# Redesigning a nanobody's grip on a DUF892 family protein

The target is a DUF892 family protein from Actinomycetota, and the binder is a nanobody, with each chain numbered sequentially from its first residue. Everything here about structure and binding is a computer prediction; nothing has been tested in an assay.

Target sequence: MNKIGLALRELYRAEEELADEYVKVGERLAAEHDIWYECKRFAEECHLHADAIRPVAARYEEQLAPADDSEVGETTTAALRHKLSELLGRRPESGLLLLRSLRQLYLQAQEVSFHWLIAGQLAQATRDQELLTLVDELHRETLTQIKWLKTQAKVASPQALVVGSRS

Starting nanobody sequence: EVQLAESGGGLVEPGGSLRLSCAASGRVSSFYAMGWGRQAPGKQRELVATIFRKGFTFYVDSVKGRFTISRDNAKNTVYLQMNSLKPEDTAVYYCNAKGFDDSFKRVDSWGQGTQVTVSS

The predicted pose of the binder on its target:
């Protein structure tokens, strides 16, 4: 049994799920060009992170899924729900939908960051230089995503919760 | 829409060297990873080496210390320097490139392959 391999599997899963969420949010909020663009860029980062973890996990006897999105078993159902809610055309999203989307991304990005933290401790304890290099470079990118998400939430929340609450 | 042009394969004696190259083009914003896989007759394709846009490299254990992957970002070209070649390295070598297109769709493309044969 290799518990380090299992920890890397959890990091891999979290990165792939975050990538999927960035894609969904980017498509949902496509009228917000800046959000669409950053979501695309961050989804690419998450997939790069996941692909970089795979060979390291294999050294700990953990064979992770292929690079394509074959693990999105319920994406067809999620896609149908998303399509149904957006079927009547793309409209500017309400501020509440934006805030909920940002919250979800933020929580998932924090989960990824936590897994990187653990991976860094494992790399130091085992003197795994290859893993330590990944942690040093890729965790920083996740932290940048978190900072961006916090900034967007700070900008959006007064607009959605104060200005838009007069109904 | 992604095109991969491989070259550098051939016949070589055991202990010899070859350098494979692969140029990638197409409608993607960038390739975040490029690499090489190989398939020997009657066997499944296996990943040999990968290089990421960030410069990280990974190798399958059977080639560590003998093969070196590198890339030229300006030319979107990946190279595989193969030293100390063994008969078990005989296979068709395929270039791989990973990226995203303009619609957030993951692109994972393989080339046509180049034959490497190691025999006396």
């Amino acid at each position: 049994m290799n518990k380090i391999g299992l920890a890397l599997r959890e990091l891999y899963r979290a990165e792939e799920e975050l990538a999927d969420e960035y894609v969904k949010v980017g498509e949902r909020l496509a009228a917000e060009h800046d959000i669409w663009y950053e979501c695309k860029r961050f989804a690419e980062e998450c997939h790069l992170h996941a692909d970089a973890i795979r060979p390291v996990a294999a050294r700990y006897e953990e064979q992770l899924a292929p690079a394509d999105d074959s693990e999105v078993g319920e994406t067809t159902t999620a896609a149908l729900r998303h399509k149904l809610s957006e079927l009547l055309g793309r409209r500017p999203e309400s501020g509440l939908l934006l805030l909920r989307s940002l919250r979800q991304l933020y929580l998932q990005a924090q989960e990824v960051s936590f897994h990187w933290l653990i991976a860094g401790q494992l790399a130091q304890a085992t003197r795994d230089q290859e893993l330590l290099t990944l942690v040093d470079e890729l965790h920083r990118e996740t932290l940048t995503q978190i900072k961006w998400l916090k900034t967007q939430a700070k900008v959006a929340s007064p607009q959605a919760l104060v200005v838009g609450s007069r109904s | 829409e992604v095109q991969l042009a491989e070259s550098g394969g051939g016949l070589v004696e055991p202990g010899g060297s070859l350098r494979l190259s692969c140029a990638a083009s197409g409608r993607v914003s960038s390739f975040y990873a490029m690499g090489w896989g190989r398939q020997a007759p009657g066997k499944q394709r296996e990943l040999v080496a990968t290089i990421f846009r960030k410069g990280f490299t990974f190798y399958v254990d059977s080639v560590k210390g003998r093969f070196t992957i590198s890339r030229d970002n300006a030319k979107n070209t990946v190279y595989l320097q193969m030293n100390s070649l063994k008969p078990e390295d005989t296979a068709v070598y395929y270039c791989n490139a990973k990226g995203f297109d303009d619609s957030f769709k993951r692109v994972d493309s393989w080339g046509q392959g180049t034959q490497v044969t190691v025999s006396s």

## The second and third loops

The first variant joins F52L, in the binder's second binding loop, to F100W, in its third. Its predicted affinity shows a large loss, so the starting design remains the running best. In that design, the binder's Phe52 lies against the target's Leu48, Asp51 and Ala52, while its Phe100 rests on the target's Glu44 and His47. With both replacements in place, the model no longer settles on a trustworthy placement for either side chain. Leucine is smaller than phenylalanine and tryptophan is larger, so a poorer fit at one or both positions is a plausible cause, but the pair cannot be separated.

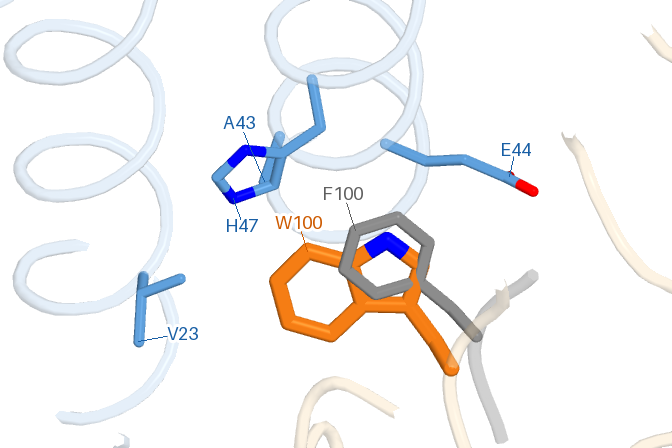
Close-up of F100W, with the old side chain in gray, the new one in orange, and the target's Val23, Ala43, Glu44 and His47 in blue. These views use one predicted model apiece and draw its polar contacts as dashes; the text follows the consensus of the predictions, so the two can differ.

The next variant carries F58N, at the far end of the second loop, and V107Y, near the end of the third. Its interface with the target is predicted to bind worse, and the running best is unchanged. The binder's Phe58 covers a broad patch formed by the target's Ala52, Pro55, Glu130 and Leu134. Asn58 keeps only the contact with Pro55. Asparagine is smaller and polar, which probably costs nonpolar contact here. Position 107 has no lasting contact with the target before or after, so the model offers no view of what Tyr107 contributes.

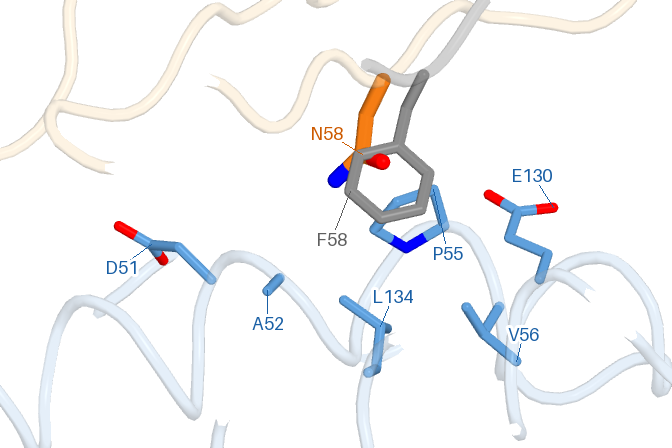
Close-up of F58N, with the target's Asp51, Ala52, Pro55, Val56, Glu130 and Leu134.

## The first loop and its neighbors

Here Y32F, in the binder's first loop, is paired with K98Y, at the start of the third. The interaction made by this variant is predicted to lose much of its strength against the running best, which stays in place. The binder's Tyr32 sits against the target's His47 and Leu48 and hydrogen-bonds to Asp51; its Lys98 lies alongside that same Asp51. After the replacements, neither side chain has a reliable modelled position. Phenylalanine keeps the ring but lacks the hydroxyl, and tyrosine lacks lysine's positive charge, so the pair may suit the acidic Asp51 less well.

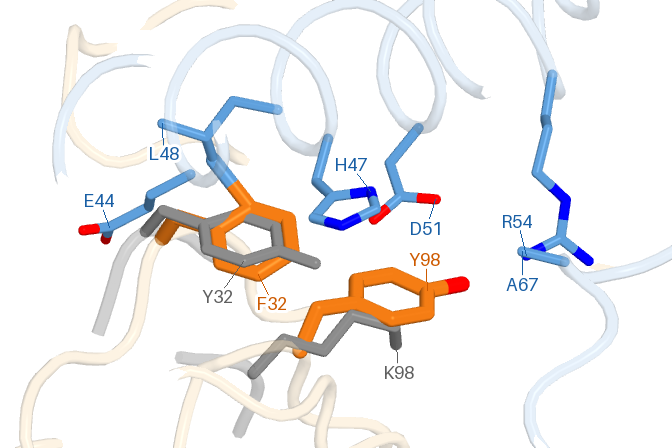
Close-up of Y32F + K98Y, with the target's Glu44, His47, Leu48, Asp51, Arg54 and Ala67.

Position 32 changes again in the next variant, Y32L, now alongside F104L in the third loop. Grafting the two onto the running best is predicted to loosen its grip on the target severely, and neither is kept. The binder's Phe104 reaches into a group of target residues: Val23, Gly26, Trp36, Cys39 and Lys40. Tyr32 has the contacts already described. The model gives no dependable position for either leucine. Both replacements remove an aromatic ring, and losing two at once may leave too little contact surface, though the result does not say which loss matters more.

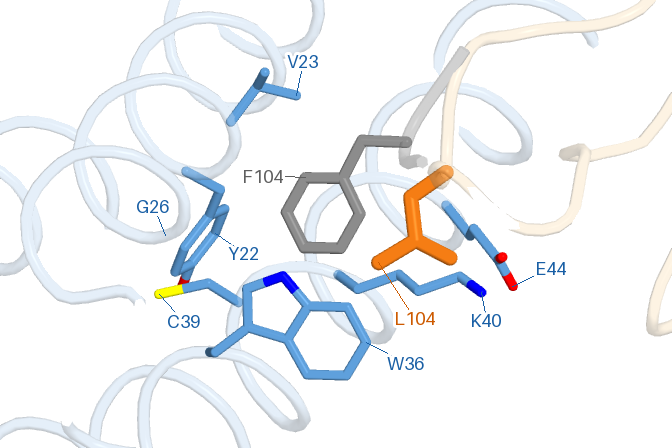
Close-up of F104L, laid onto the earlier design's pose, with the target's Tyr22, Val23, Gly26, Trp36, Cys39, Lys40 and Glu44.

Y32H comes next, together with a second appearance of F58N. Computed against the running best, this variant is about flat for binding, so the running best is not replaced. His32 gives up the contact with the target's His47 but keeps Leu48 and the hydrogen bond to Asp51. Asn58 again holds on to Pro55, and this time it also hydrogen-bonds to the target's Glu130. Those retained and added polar contacts may offset the lost packing. Asn58 is therefore not ruled out by its earlier result, since its partner differs between the two variants.

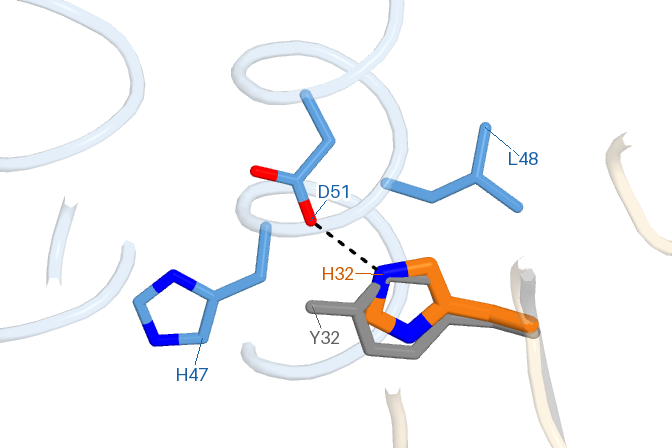
Close-up of Y32H, with the target's His47, Leu48 and Asp51.

## The heart of the third loop

The following variant makes two replacements in the third loop, F104W and R106N. With them, the binder's complex with the target is expected to form far less readily, and the running best stands. The binder's Arg106 is one of its busiest residues: it forms salt bridges with the target's Glu16 and Asp69, hydrogen-bonds to His47 and to the backbone of Ala67, and lies against His47, Ala67 and Asp68. Phe104 occupies the group around Trp36. Neither new side chain is placed with confidence. Asparagine has no charge with which to answer Glu16 and Asp69, a likely part of the problem, but the larger ring at 104 could also contribute.

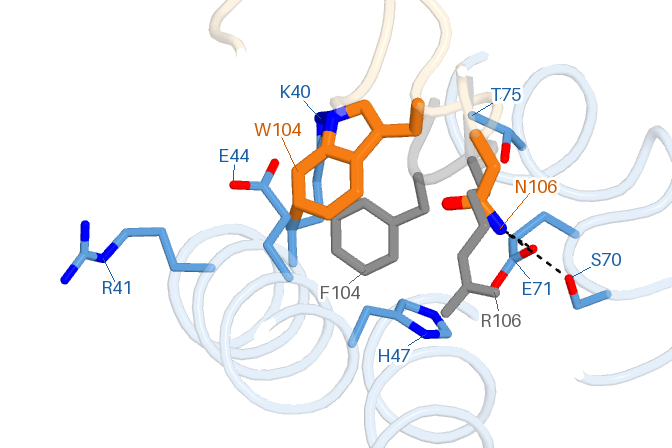
Close-up of F104W + R106N, with the target's Lys40, Arg41, Glu44, His47, Ser70, Glu71 and Thr75.

Y32A and F100E make up the next variant. Its predicted affinity falls by a large margin, and the running best carries on unaltered. Tyr32 and Phe100 both rest on the target's His47 in the running best, and Phe100 also touches Glu44. The model cannot place Ala32 or Glu100 reliably. Alanine offers little surface, and a glutamate at 100 would bring negative charge toward the target's own Glu44, so either change could plausibly do harm.

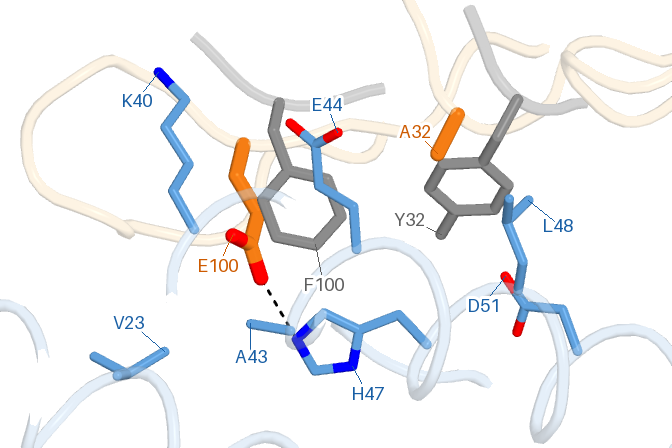
Close-up of Y32A + F100E, with the target's Val23, Lys40, Ala43, Glu44, His47, Leu48 and Asp51.

Two third-loop replacements follow, F100L and D102Y. For this variant, the interface with the target is predicted to bind better, and both replacements are carried forward in a new running best. Leu100 keeps the contacts with the target's Glu44 and His47 and adds Ala43. Position 102 has only a marginal contact with Trp36 and Lys40, whether it holds aspartate or tyrosine. Elsewhere, the binder's Arg106 gains a salt bridge with the target's Asp51. Leucine is still nonpolar, which may suit Ala43, but the gain belongs to the pair.

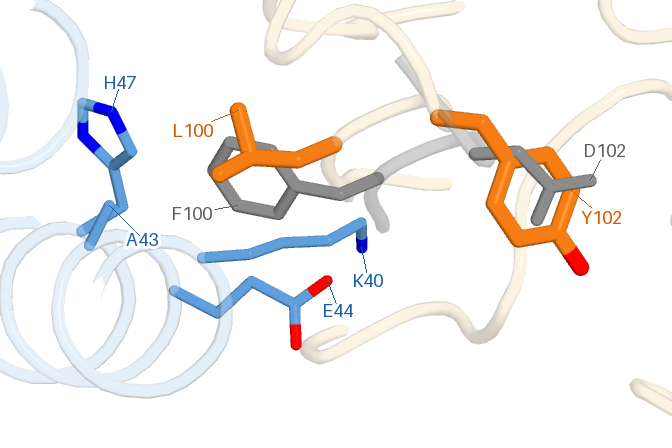
Close-up of F100L + D102Y, with the target's Lys40, Ala43, Glu44 and His47.

The next variant returns to positions 104 and 106 with F104P and R106H. Its interaction is predicted to be far weaker than that of the running best, which is retained. In this running best, Phe104 touches the target's Val23, Gly26, Trp36 and Lys40, while Arg106 bridges to Glu16 and Asp51 and rests on His47. Both replacements lack a well-defined modelled placement. Proline has no aromatic ring, and histidine is less reliably charged than arginine, so contact and charge pairing may both suffer.

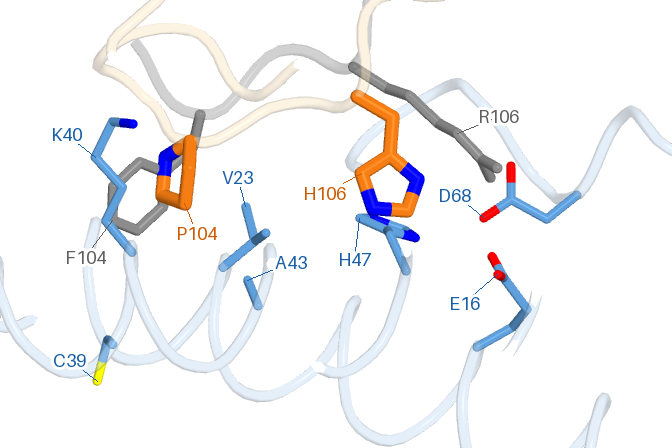
Close-up of F104P + R106H, laid onto the earlier design's pose, with the target's Glu16, Val23, Cys39, Lys40, Ala43, His47 and Asp68.

S103L is joined to R106I in the variant after that. Grafting this pair onto the running best is predicted to loosen its grip on the target by a wide margin, and neither replacement is adopted. Position 103 makes only slight contact with the target's Glu27 before and after. Ile106 still rests on His47 and picks up Ala67, but the salt bridges to Glu16 and Asp51 are gone. The binder's Lys98 forms a new one with Asp51, while Ser29 loses a hydrogen bond to Lys40 and Phe104 loses Gly26. Isoleucine cannot pair with acidic residues, the likeliest reason for the drop, although S103L is not tested separately.

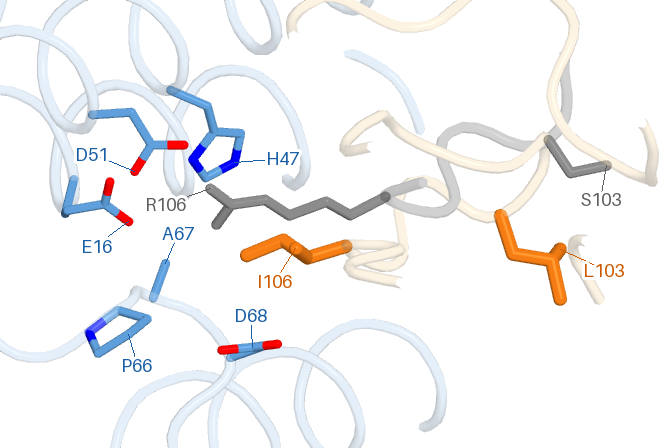
Close-up of S103L + R106I, with the target's Glu16, His47, Asp51, Pro66, Ala67 and Asp68.

## Where the second loop meets the third

F58S and L100R are combined in the next variant. Computed against the running best, it comes out negative for binding, and the running best remains. Ser58 retains only a faint contact with the target's Pro55. Arg100, by contrast, gains several polar contacts: a salt bridge with Asp69, a hydrogen bond to His47, and backbone hydrogen bonds to Lys40 and Glu44. It still rests on His47 but loses the packing against Ala43 and Glu44. Meanwhile, Arg106 exchanges its salt bridge with Asp51 for one with Asp69. The added polar contacts do not account for the weaker prediction; the small serine's lost coverage may, but this is unproven.

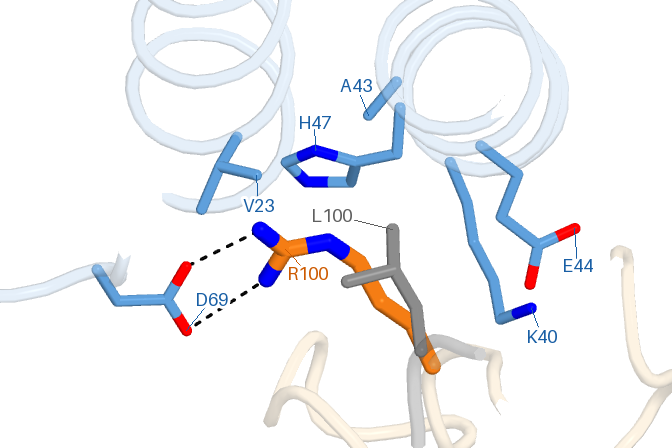
Close-up of L100R, with the target's Val23, Lys40, Ala43, Glu44, His47 and Asp69.

The next variant brings together K54N, in the second loop, and L100M, in the third. With them, the complex is expected to form more readily, and both enter the new running best. Lys54 had a salt bridge with the target's Glu141; Asn54 replaces it with a hydrogen bond to the same residue and also touches Leu48. Met100 lies against Val23, Ala43 and Glu44, and its backbone hydrogen-bonds to Lys40. The binder's Lys98 gains a salt bridge with Asp51, Tyr32 reaches Glu44, and Phe104 reaches Glu27. There are costs too: Phe56 loses Leu138, and Phe58 loses Glu130 and Leu134. Methionine is nonpolar, like leucine, and may suit Val23 and Ala43, but the improvement cannot be assigned to it alone.

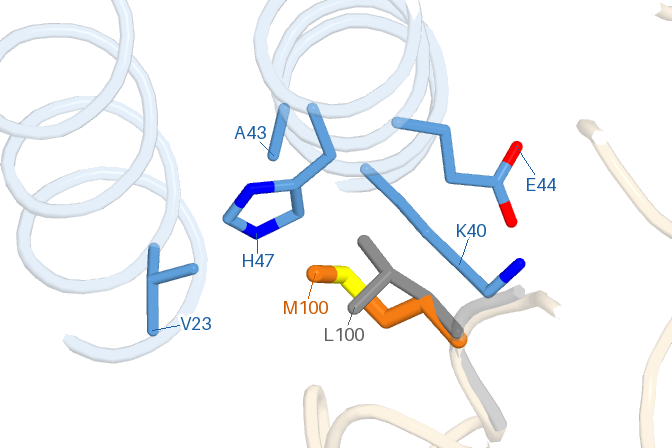
Close-up of L100M, with the target's Val23, Lys40, Ala43, Glu44 and His47.

## The outer half of the second loop

F56I and F58Q are neighboring replacements in the second loop. This variant's predicted affinity shows a gain, and both are carried forward. In the preceding running best, Phe56 touches the target's Thr133 and Leu134, and Phe58 touches only Pro55. Ile56 now rests on Leu134, Glu137 and Leu138, while the side chain of Gln58 hydrogen-bonds to the backbone of Ala52 and lies against Ala52 and Pro55. The binder loses two hydrogen bonds elsewhere, from Ser29 to Lys40 and from Tyr32 to Asp51. A nonpolar side chain beside the two leucines and a polar one that can hydrogen-bond at 58 may together outweigh that loss.

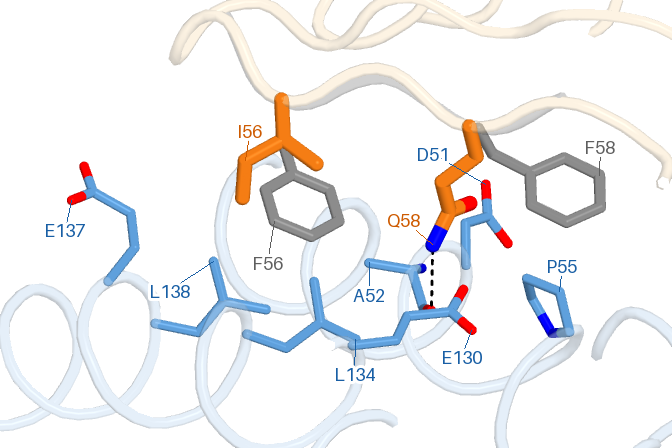
Close-up of F56I + F58Q, with the target's Asp51, Ala52, Pro55, Glu130, Leu134, Glu137 and Leu138.

Positions 52 and 56 change together in F52I and I56G. For this variant, the interface with the target is predicted to bind far worse, and the running best is left alone. Ile52 keeps Leu48 but loses Asp51 and Ala52. Gly56 has no lasting contact, and the binder's Asn54 also lets go of Leu48. Phe104 gains Cys39, evidently not enough to compensate. Glycine has no side chain to cover Leu134 and Leu138, a probable share of the loss, with F52I perhaps adding to it.

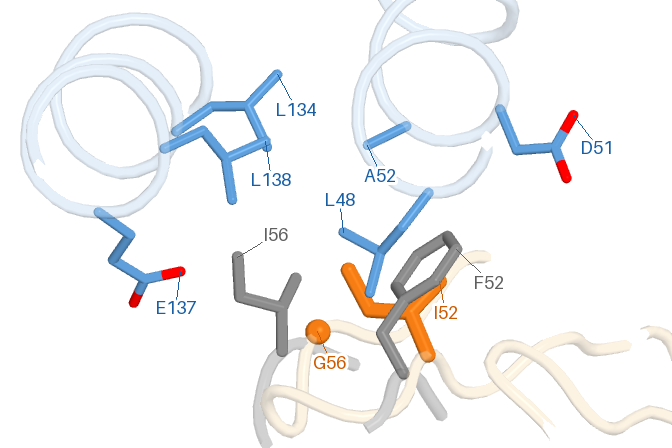
Close-up of F52I + I56G, with the target's Leu48, Asp51, Ala52, Leu134, Glu137 and Leu138.

## The borders of the first and third loops

M34L sits at the end of the first loop and D108N at the end of the third. The interaction made by this variant is predicted to keep about the same strength as the running best, which is not replaced. Neither position has a steady contact with the target, before or after. Both replacements are also similar in size to the originals, so a near-level result is unsurprising.

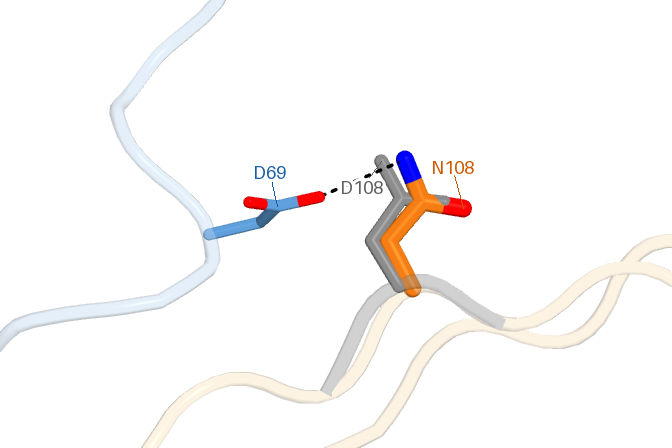
Close-up of D108N, with the target's Asp69.

## What this target wants from a binder

The overall best is the variant that added F56I + F58Q. It differs from the start by K54N, F56I, F58Q, F100M and D102Y, and its predicted binding is far better than the starting design's.

Final nanobody sequence: EVQLAESGGGLVEPGGSLRLSCAASGRVSSFYAMGWGRQAPGKQRELVATIFRNGITQYVDSVKGRFTISRDNAKNTVYLQMNSLKPEDTAVYYCNAKGMDYSFKRVDSWGQGTQVTVSS

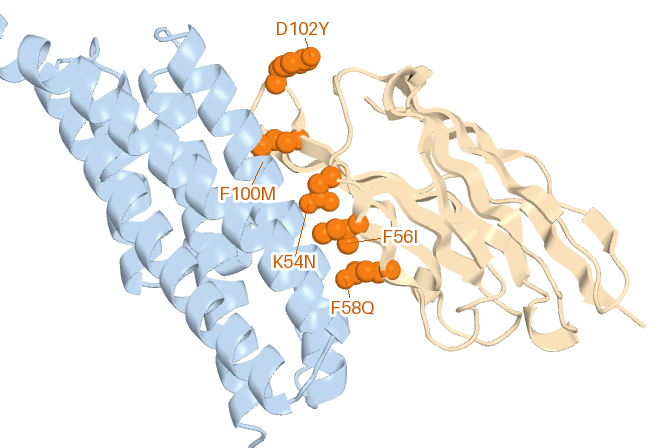
The whole final complex, with the target in pale blue, the binder in pale orange, and the side chains that differ from the start as orange spheres.

The predictions favor a third loop anchored by Phe104 and Arg106. Phe104 sits among the target's Val23, Gly26, Glu27, Trp36 and Lys40; leucine, tryptophan and proline all appear in much weaker variants. Arg106 pairs with the acidic Glu16 and rests on His47, and asparagine, histidine and isoleucine fare just as badly there. Each was tested with a partner, so the case for keeping both residues is strong but not isolated.

At position 100, the predictions favor a flexible, nonpolar side chain: leucine and then methionine appear in improved variants, while tryptophan, glutamate and arginine appear in weaker ones. Lys98 is worth keeping for its salt bridge with the target's Asp51, although it also lies near the like-charged Arg54, and its only replacement was tested alongside Y32F.

In the second loop, Phe52 is best left as an aromatic that covers Leu48, Asp51 and Ala52, since both smaller replacements belong to much weaker variants. Position 54 accepts asparagine, which hydrogen-bonds to Glu141. Position 56 calls for a nonpolar side chain against Leu134 and Leu138, not glycine. Position 58 appears to suit glutamine, which combines contact with a hydrogen bond; serine looks too small, and asparagine gives mixed results. The unedited Arg53 adds a salt bridge with Glu44.

In the first loop, Tyr32 remains the safest choice against Glu44, His47 and Leu48. Histidine is roughly tolerated, while phenylalanine, leucine and alanine occur only in much weaker pairs. Overall, the predictions favor nonpolar side chains over the target's nonpolar patches and positive charge facing its acidic residues, and they warn against stripping away either one.